# Designing a minibinder for a tRNA methyltransferase

The target is tRNA (guanosine(18)-2'-O)-methyltransferase from Rikenellaceae.

Target sequence: MENTANKIEYLREFMLPERFERLASRVVNRTRYMALCLEDIFYPHNASAVIRSAEAFGIQQIHAVQSLCKFQPSQNIVRGTDQWIDLQRWDDTQTLVNHLRADGYRIVVTSPREGGATPSDFDIEAGKFALFLGTEKTGISDWLMNEADSHIHIPMVGFAESLNISVSAAIATNILTERIRANSSIDWRLTSREQEKLLFDWLCCSIRDVEKILRRI

Starting binder: SDEEEAAFEAAYKSLYDAATADQRKELEAAKKIIDGSSQSGDFKKEFVEMSSQFKAGMKLVGSSQSKKNLVLAAVIAFVDPADYAQELDDAQ

Structure prediction before any mutation:
């Protein structure tokens, strides 16, 4: 742990100062207060779009359940974006939910019905939470719908009962993260130690032959 | 059909006009891929639907930054499926 800061200072010499500064400025905006969870997303382009939007909005933690189908984002997009996020794959929803609850996360699902909160009025102050988006084919599983602690729906004025999954993710994540970051009572940032570890990981992903370079120290 | 093509061009223009200069470069590259793709028809139908949904979502956000974030998401929703369509074409 003591060596992480020294390793960062050493590794920064192997990239342009402007690139290092971009990584350092981005790491301070990451959050684990909201996690994004994808239950059996079927189409690769939807999977890729959700990951890219989540990364762009500073979501650090993404979970993909692959119980009905493989989580297969486009290789070109995943290869570029997965360097900056924590993406984990799970064989079933119950195992992921148990993991998240053990880590203190509230379980929140998207729903097409009006019975829950909206992204604008969801109680973000009640603690960190994981937002689940369901498969394009049938939505959130019945088990998860009944197991969740809360439900969110995106209010619609037209005839559509549901949104495309990448649109739903973008709207909900955008509104919720803006509210989270604006709330002075919410400690949404990573700790200094977490930011250091993440920046180190990002440097290791960004520098060619980094293992050989690190052996010198 | 001519109606489907006109709807797509309108949705594309709306996104293009809202996009930044860098985003427009990505959109132009992706549009060339789609115009030449065997996936073109399915792509265009899907994008028109998503564009309508993004417009509805835009009414739900208030800040300038939130609106810029939704434009970014819409650009991604155009570019990523276009790249996927290219992958499918290359695989055939």
């Amino acid at each position: 742990m003591e060596n992480t800061a020294n390793k960062i200072e050493y590794l920064r010499e192997f990239m342009l100062p402007e690139r290092f500064e971009r990584l350092a400025s981005r790491v301070v905006n990451r959050t684990r207060y909201m996690a994004l969870c994808l239950e059996d997303i079927f189409y690769p382009h939807n999977a890729s779009a959700v990951i890219r939007s989540a990364e762009a909005f500073g979501i650090q933690q993404i979970h993909a359940v692959q119980s009905l189908c493989k989580f297969q984002p486009s290789q070109n997009i995943v290869r570029g974006t997965d360097q900056w996020i924590d993406l984990q794959r799970w064989d079933d929803t119950q195992t992921l939910v148990n993991h998240l609850r053990a880590d203190g996360y509230r379980i929140v699902v998207t729903s097409p019905r009006e019975g829950g909160a909206t992204p604008s009025d969801f109680d973000i102050e009640a603690g960190k939470f994981a937002l689940f988006l369901g498969t394009e084919k049938t939505g959130i599983s019945d088990w998860l719908m009944n197991e969740a602690d809360s439900h969110i729906h995106i209010p619609m004025v037209g005839f559509a009962e549901s949104l495309n999954i990448s649109v739903s993710a973008a709207i909900a994540t955008n509104i919720l993260t803006e509210r989270i970051r604006a709330n002075s009572s919410i400690d949404w940032r990573l700790t200094s130690r977490e930011q250091e570890k993440l920046l180190f990981d990002w440097l290791c992903c960004s520098i060619r032959d980094v293992e050989k370079i690190l052996r010198r120290i | 059909s001519d109606e489907e093509e006109a709807a797509f061009e309108a949705a594309y223009k709306s996104l293009y006009d809202a996009a930044t200069a860098d985003q427009r470069k990505e959109l132009e590259a992706a549009k060339k891929i789609i115009d030449g793709s065997s996936q073109s028809g399915d792509f265009k139908k899907e994008f028109v639907e998503m564009s309508s949904q993004f417009k509805a979502g835009m009414k739900l956000v208030g800040s300038s930054q939130s609106k810029k974030n939704l434009v970014l998401a819409a650009v991604i929703a155009f570019v990523d499926p276009a790249d996927y369509a290219q992958e499918l074409d290359d695989a055939q």

All structures and outcomes here are computed rather than measured, so read every effect on binding as a prediction.

1. Problem: What do Q53S, S66Y, A73F and E87Y do together? Binder Q53 lies against target L163 and V167 and hydrogen-bonds to N164's backbone. S66 bonds to target N174 and E178, A73 grazes S53 and A170, and E87 bonds to S74. Solution: Predicted binding is much weaker, with no reliable placement of the binder. Lost hydrogen bonds and added bulk could both contribute. The starting design remains the current lead.

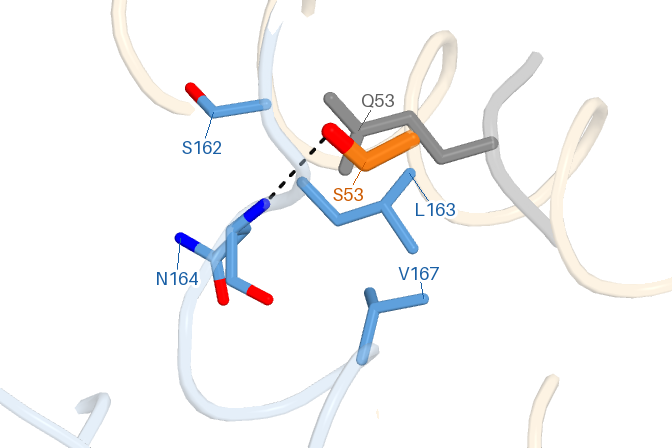
Q53S beside target L163, N164 and V167, with the old side chain gray, the new one orange and target residues blue. Here and below, any dashes link polar atoms that lie close in one sampled model; the text follows the consensus of the predictions, so the two can differ.

2. Problem: How does a variant with F54A and E87L fare? Binder F54 rests on target V167, while E87 hydrogen-bonds to target S74. Solution: It underperforms badly in silico and finds no convincing fit. Removing the ring may leave a hydrophobic gap, though the two changes are not separated.

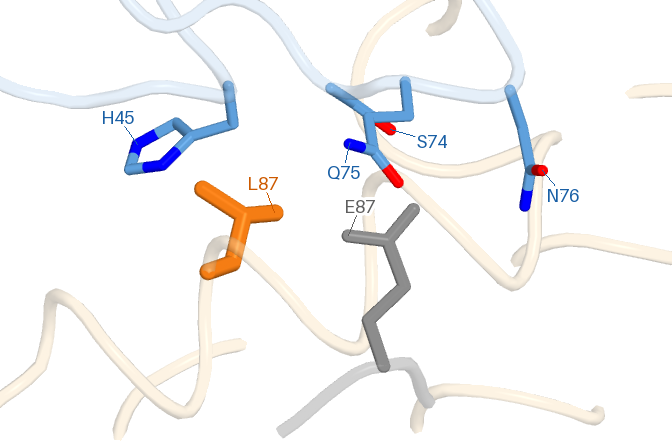
E87L overlaid on the earlier design's pose, near target H45, S74, Q75 and N76.

3. Problem: What happens when E46D and E87D shorten the glutamates that hydrogen-bond to target N164 and S74? Solution: The modelled interaction gets weaker. Neither aspartate holds a contact, perhaps for lack of reach. Binder S66 also loses its backbone bond to target N174, and D80 its packing against target R52.

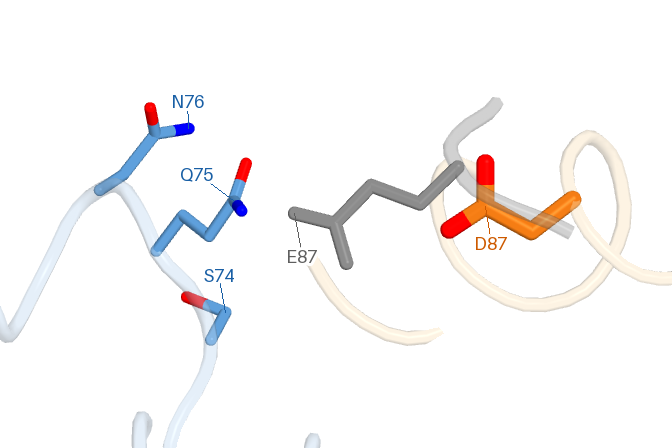
E87D with target S74, Q75 and N76.

4. Problem: What about E26A, E46Q, L60F and A73M? Binder E26 brushes target R52, E46 bonds to N164, L60 sits against P155, and A73 skims S53 and A170. Solution: This variant is far less likely to bind, by the model, and its position is uncertain. The larger side chains at 60 and 73 may crowd the interface.

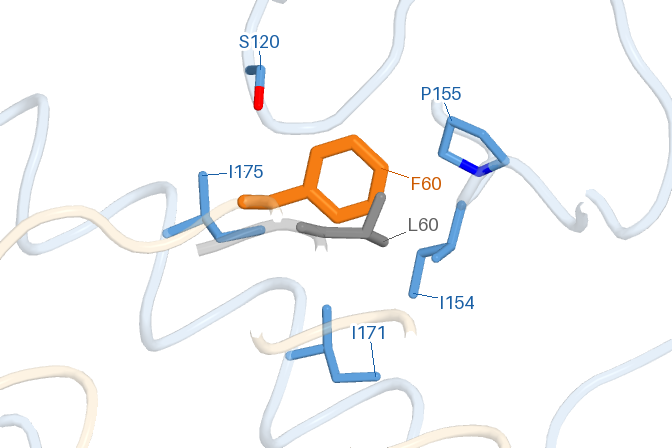
L60F among target I154, P155, I171 and I175.

5. Problem: How do E46I, V61Q, Y84H and E87Y affect binding? The binder's glutamates bond to target N164 and S74, V61 touches target I175, and Y84 covers target P44 and H45. Solution: Predicted binding is much weaker, and no dependable complex emerges. Exchanging polar and hydrophobic character at several sites probably mismatches their partners.

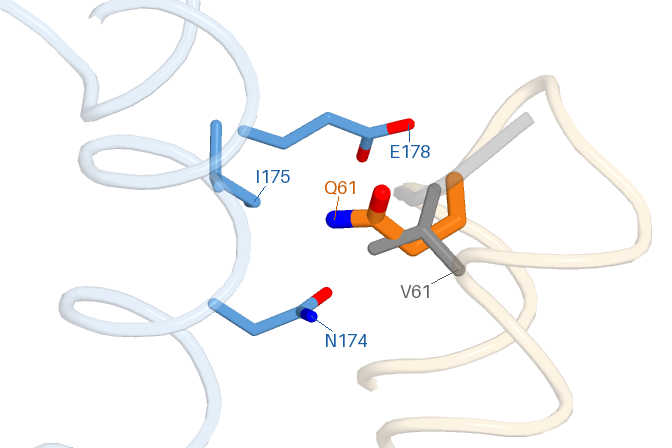
V61Q beside target N174, I175 and E178.

6. Problem: Does A21P matter, given that A21 in the binder's second helix has no lasting target contact? Solution: The variant is predicted to bind more weakly. Proline makes no contact either, and binder D80 stops packing against target R52. Proline lacks the backbone hydrogen that helices use for bonding, so the effect may travel through the fold.

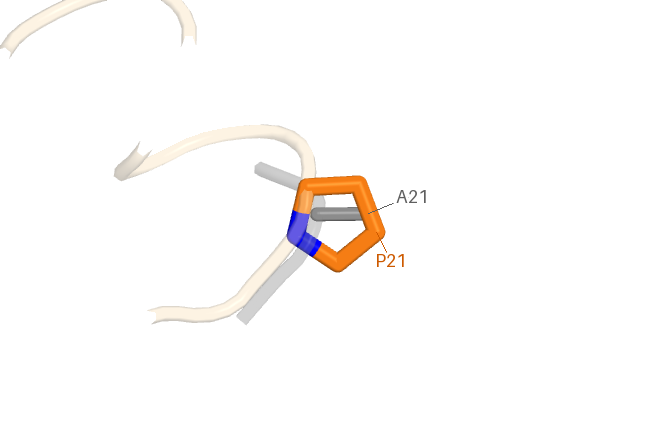
A21P, with no target residue near enough to draw.

7. Problem: What does V79I do where the binder's valine only grazes target R52? Solution: It underperforms in silico, leaving the starting design as the current lead. I79 holds no target contact, while binder Q53 gains one with target M156. These contacts do not explain the decline.

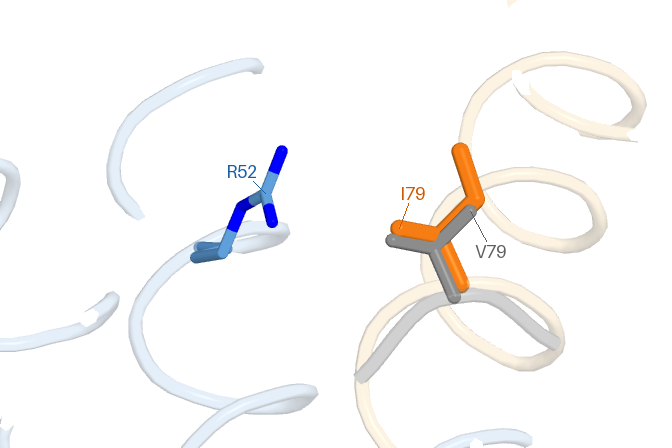
V79I next to target R52.

8. Problem: What follows from I76F and E87A? In the binder's fourth helix, I76 rests against target A49 and R52, and E87 bonds to target S74. Solution: Predicted binding is stronger, and this variant becomes the current lead. F76 keeps those partners and adds target S53, binder D80 gains packing against target S48, and A87 holds no contact. The ring plausibly covers more of the target helix, although this pair alone cannot assign credit.

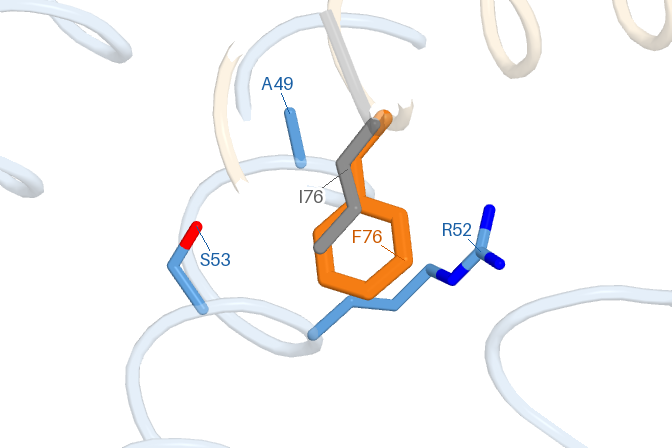
I76F with target A49, R52 and S53.

9. Problem: How does the current lead respond to S63E and A73Q? Binder S63 hydrogen-bonds from a loop to target E178, and A73 lightly touches target S53 and A170. Solution: The modelled interaction gets much weaker, with no settled binding position. E63 may repel the negatively charged E178, and glutamine may not fit where alanine sits.

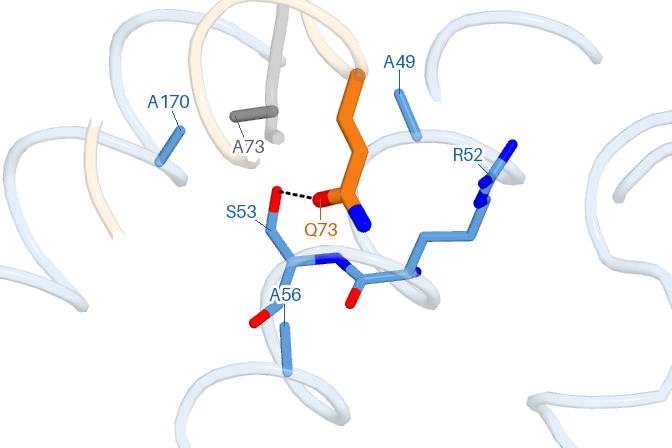
A73Q among target R52, S53, A56 and A170.

10. Problem: What comes of E49D and S52G, at binder positions that just brush target S162 and F159? Solution: Predicted binding is essentially unchanged, and the changes are not kept. Neither new residue holds a contact, suggesting that these glancing touches contribute little.

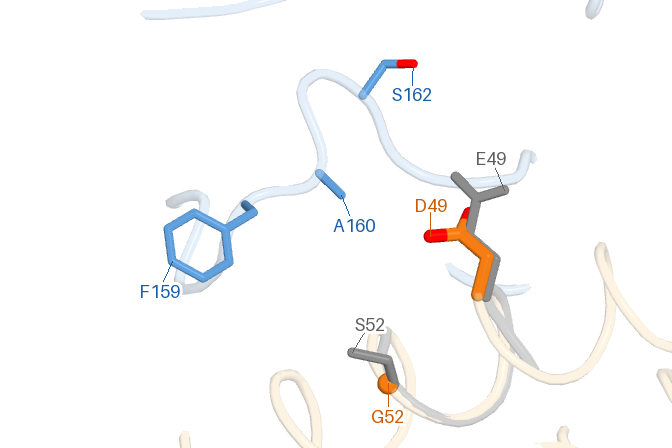
E49D and S52G near target F159, A160 and S162.

11. Problem: What is the effect of M50F, L60V, V61A and S63K? Binder M50 lies against target N164 and V167, L60 skims the patch around P155, V61 meets I175, and S63 bonds to E178. Solution: The variant is predicted to bind far more weakly and cannot be placed reliably. Smaller residues at 60 and 61, a rigid ring at 50 or loss of the serine could each be responsible.

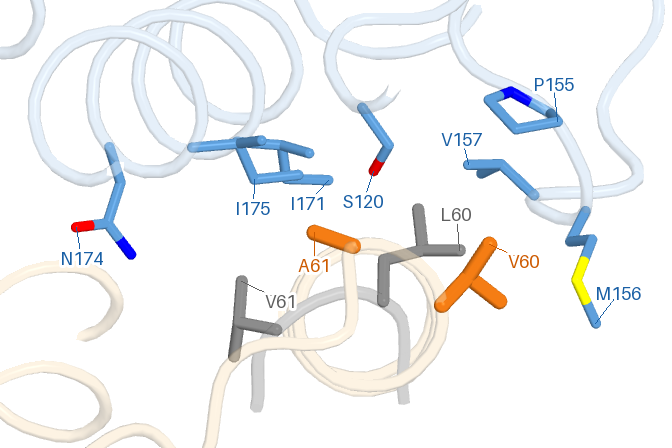
L60V and V61A overlaid on the earlier design's pose, near target P155, M156, I171 and I175.

12. Problem: How do F54I, G57F, N69L and F76S fare? Binder F54 touches target V167, and G57 grazes I171. Binder N69 rests on target F57 and bonds to N174, while F76 spans A49, R52 and S53. Solution: They underperform severely in silico, leaving no trustworthy complex. Lost aromatic packing, a lost hydrogen bond and crowding at the former glycine are all candidates.

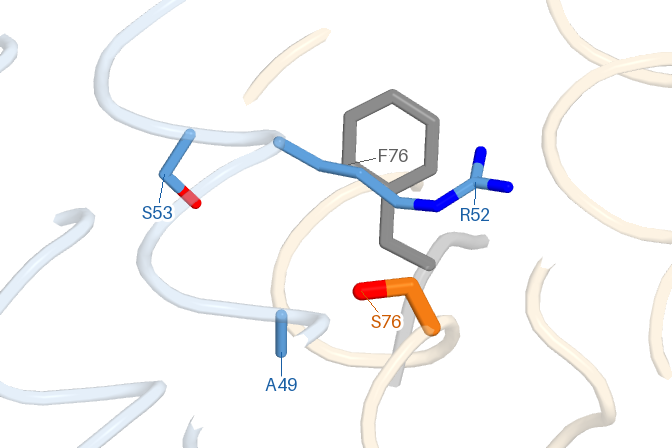
F76S with target A49, R52 and S53.

13. Problem: What if F54H and N69S replace the binder's ring against target V167 and its amide against target F57 and N174? Solution: Binding is much less likely, by the model, and no clear arrangement emerges. Histidine may be too polar for valine, and serine too short to reach N174.

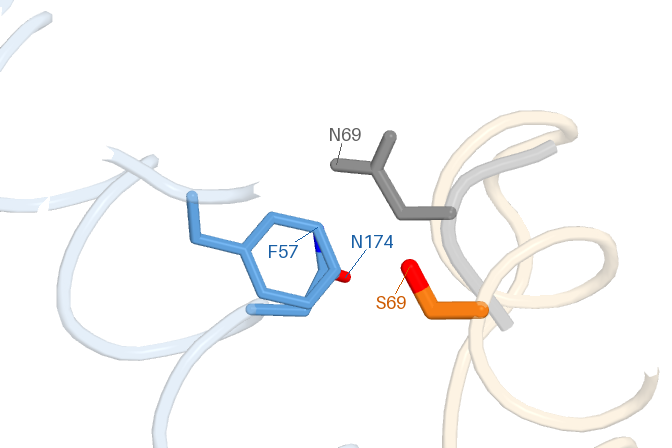
N69S beside target F57 and N174.

14. Problem: What does the reversal F76I do alone, where the ring contacts target A49, R52 and S53? Solution: Predicted binding is much weaker. I76 keeps A49 and R52 but misses S53. Binder M50 loses target N164, and Q53 trades its L163 contact and N164 backbone bond for packing against N164. In this setting, the ring may help seat the wider interface.

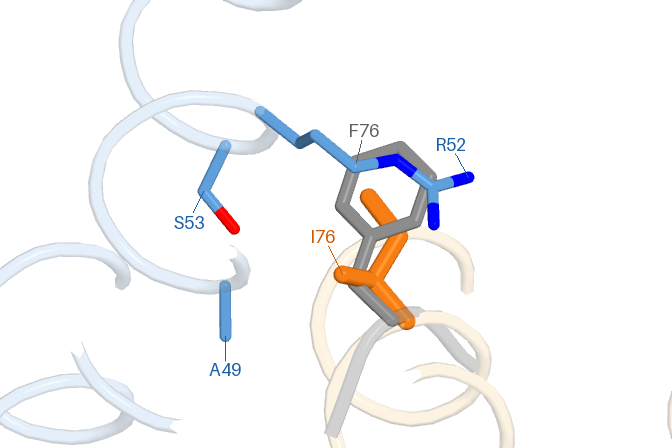
F76I with target A49, R52 and S53.

15. Problem: How does Q53M fare? Binder Q53 nestles against target F159, L163 and V167 and hydrogen-bonds to the backbone of N164. Solution: The modelled interaction gets far weaker, with no reliable fit. Methionine is similar in size but cannot replace the amide's hydrogen bond, which suggests that packing alone is insufficient here.

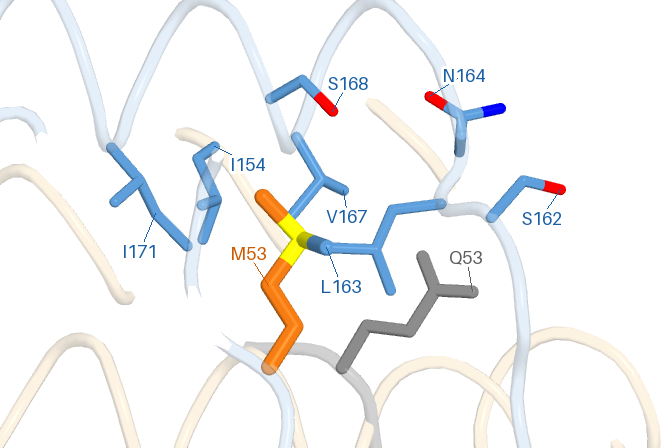
Q53M among target L163, N164, V167 and I171.

16. Problem: What happens when A87E restores glutamate where the binder's alanine has no lasting contact? Solution: The variant is predicted to bind more tightly and becomes the current lead, differing from the start only by I76F. E87 holds no steady contact either, so direct contacts do not explain the gain. Longer-range attraction to target R79 is one possibility.

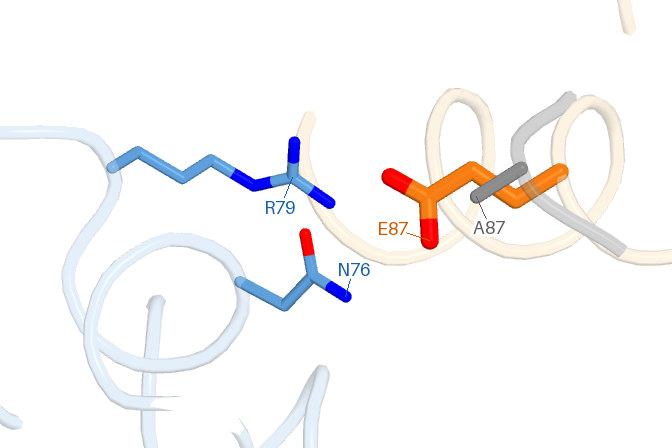
A87E near target N76 and R79.

17. Problem: What does F76L do in place of the ring lying across target A49, R52 and S53? Solution: It underperforms the current lead by a wide margin in silico. L76 retains only R52. Binder D80 gains target I77 but loses its hydrogen bonds to S48 and A49 and its packing against R52. Leucine's shape may fit poorly enough to shift the next helical turn.

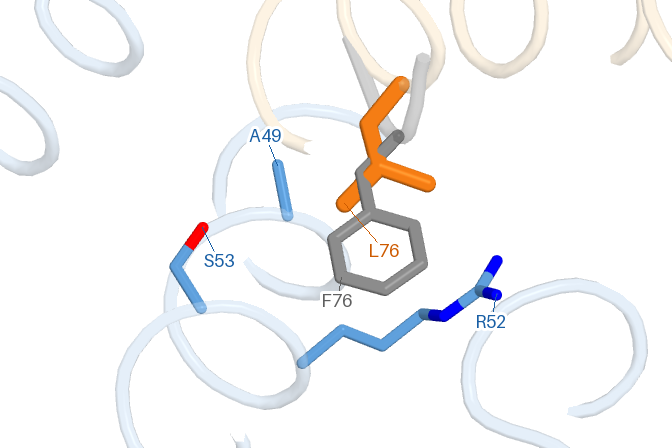
F76L with target A49, R52 and S53.

18. Problem: What do F76I, V79T, D80S and P81A do together? Binder F76 spans target A49, R52 and S53, V79 has no stable contact, and P81 meets H45. D80 hydrogen-bonds to target S48 and A49's backbone and forms salt bridges with R52 and R79. Solution: Predicted binding is stronger, and all four changes are kept. T79 and S80 both hydrogen-bond to target R52, I76 touches A49 and R52, S80 also meets A49, and A81 grazes H45. Elsewhere, binder E46 gains a bond to target H45, and binder A56 meets target M156. The hydroxyls and a proline-free helical turn may together offset losing the ring, but no single change can take the credit.

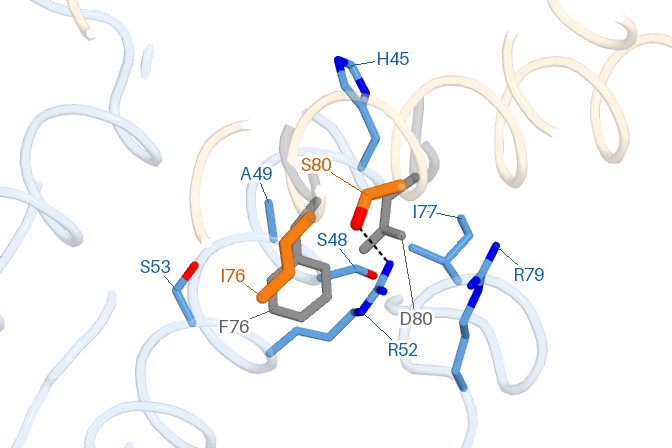
D80S and F76I among target S48, A49, R52, S53 and R79.

The best design is variant 18, predicted to bind far more tightly than the start. Positions 76 and 87 are back to their original residues, leaving V79T, D80S and P81A as the net changes.

Final binder: SDEEEAAFEAAYKSLYDAATADQRKELEAAKKIIDGSSQSGDFKKEFVEMSSQFKAGMKLVGSSQSKKNLVLAAVIAFTSAADYAQELDDAQ

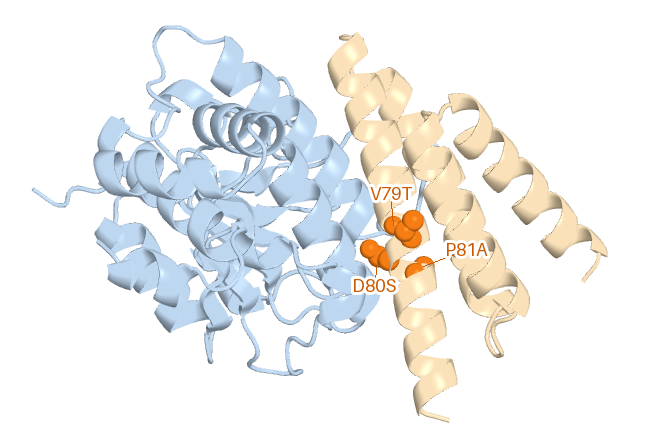
The final complex, with the target pale blue, the binder pale orange and side chains that differ from the start as orange spheres.

So what does this target want? The predictions favor an interface carried by the binder's third and fourth helices. On the third, M50 and F54 supply hydrophobic surface against target V167, while Q53 combines packing with a hydrogen bond to the N164 backbone. Nonpolar L60, V61 and L70 cover target P155, I175 and I171, and polar S63, S66 and N69 bond to target E178 or N174. Of these, only Q53 is tested alone.

Around target R52, the predictions favor small hydroxyl side chains at binder 79 and 80, together with alanine at 81. Position 76 depends on its neighbors: phenylalanine does best beside the original V79, D80 and P81, while isoleucine serves in the final combination. Glutamate is favored over alanine at 87 and bonds to target S74 in the final design.

The predictions argue against proline at binder 21, methionine at 53, leucine at 76 and isoleucine at 79. More tentatively, because these changes come in groups, they also disfavor bulk at 73, charge at 63 and replacing F54 or N69.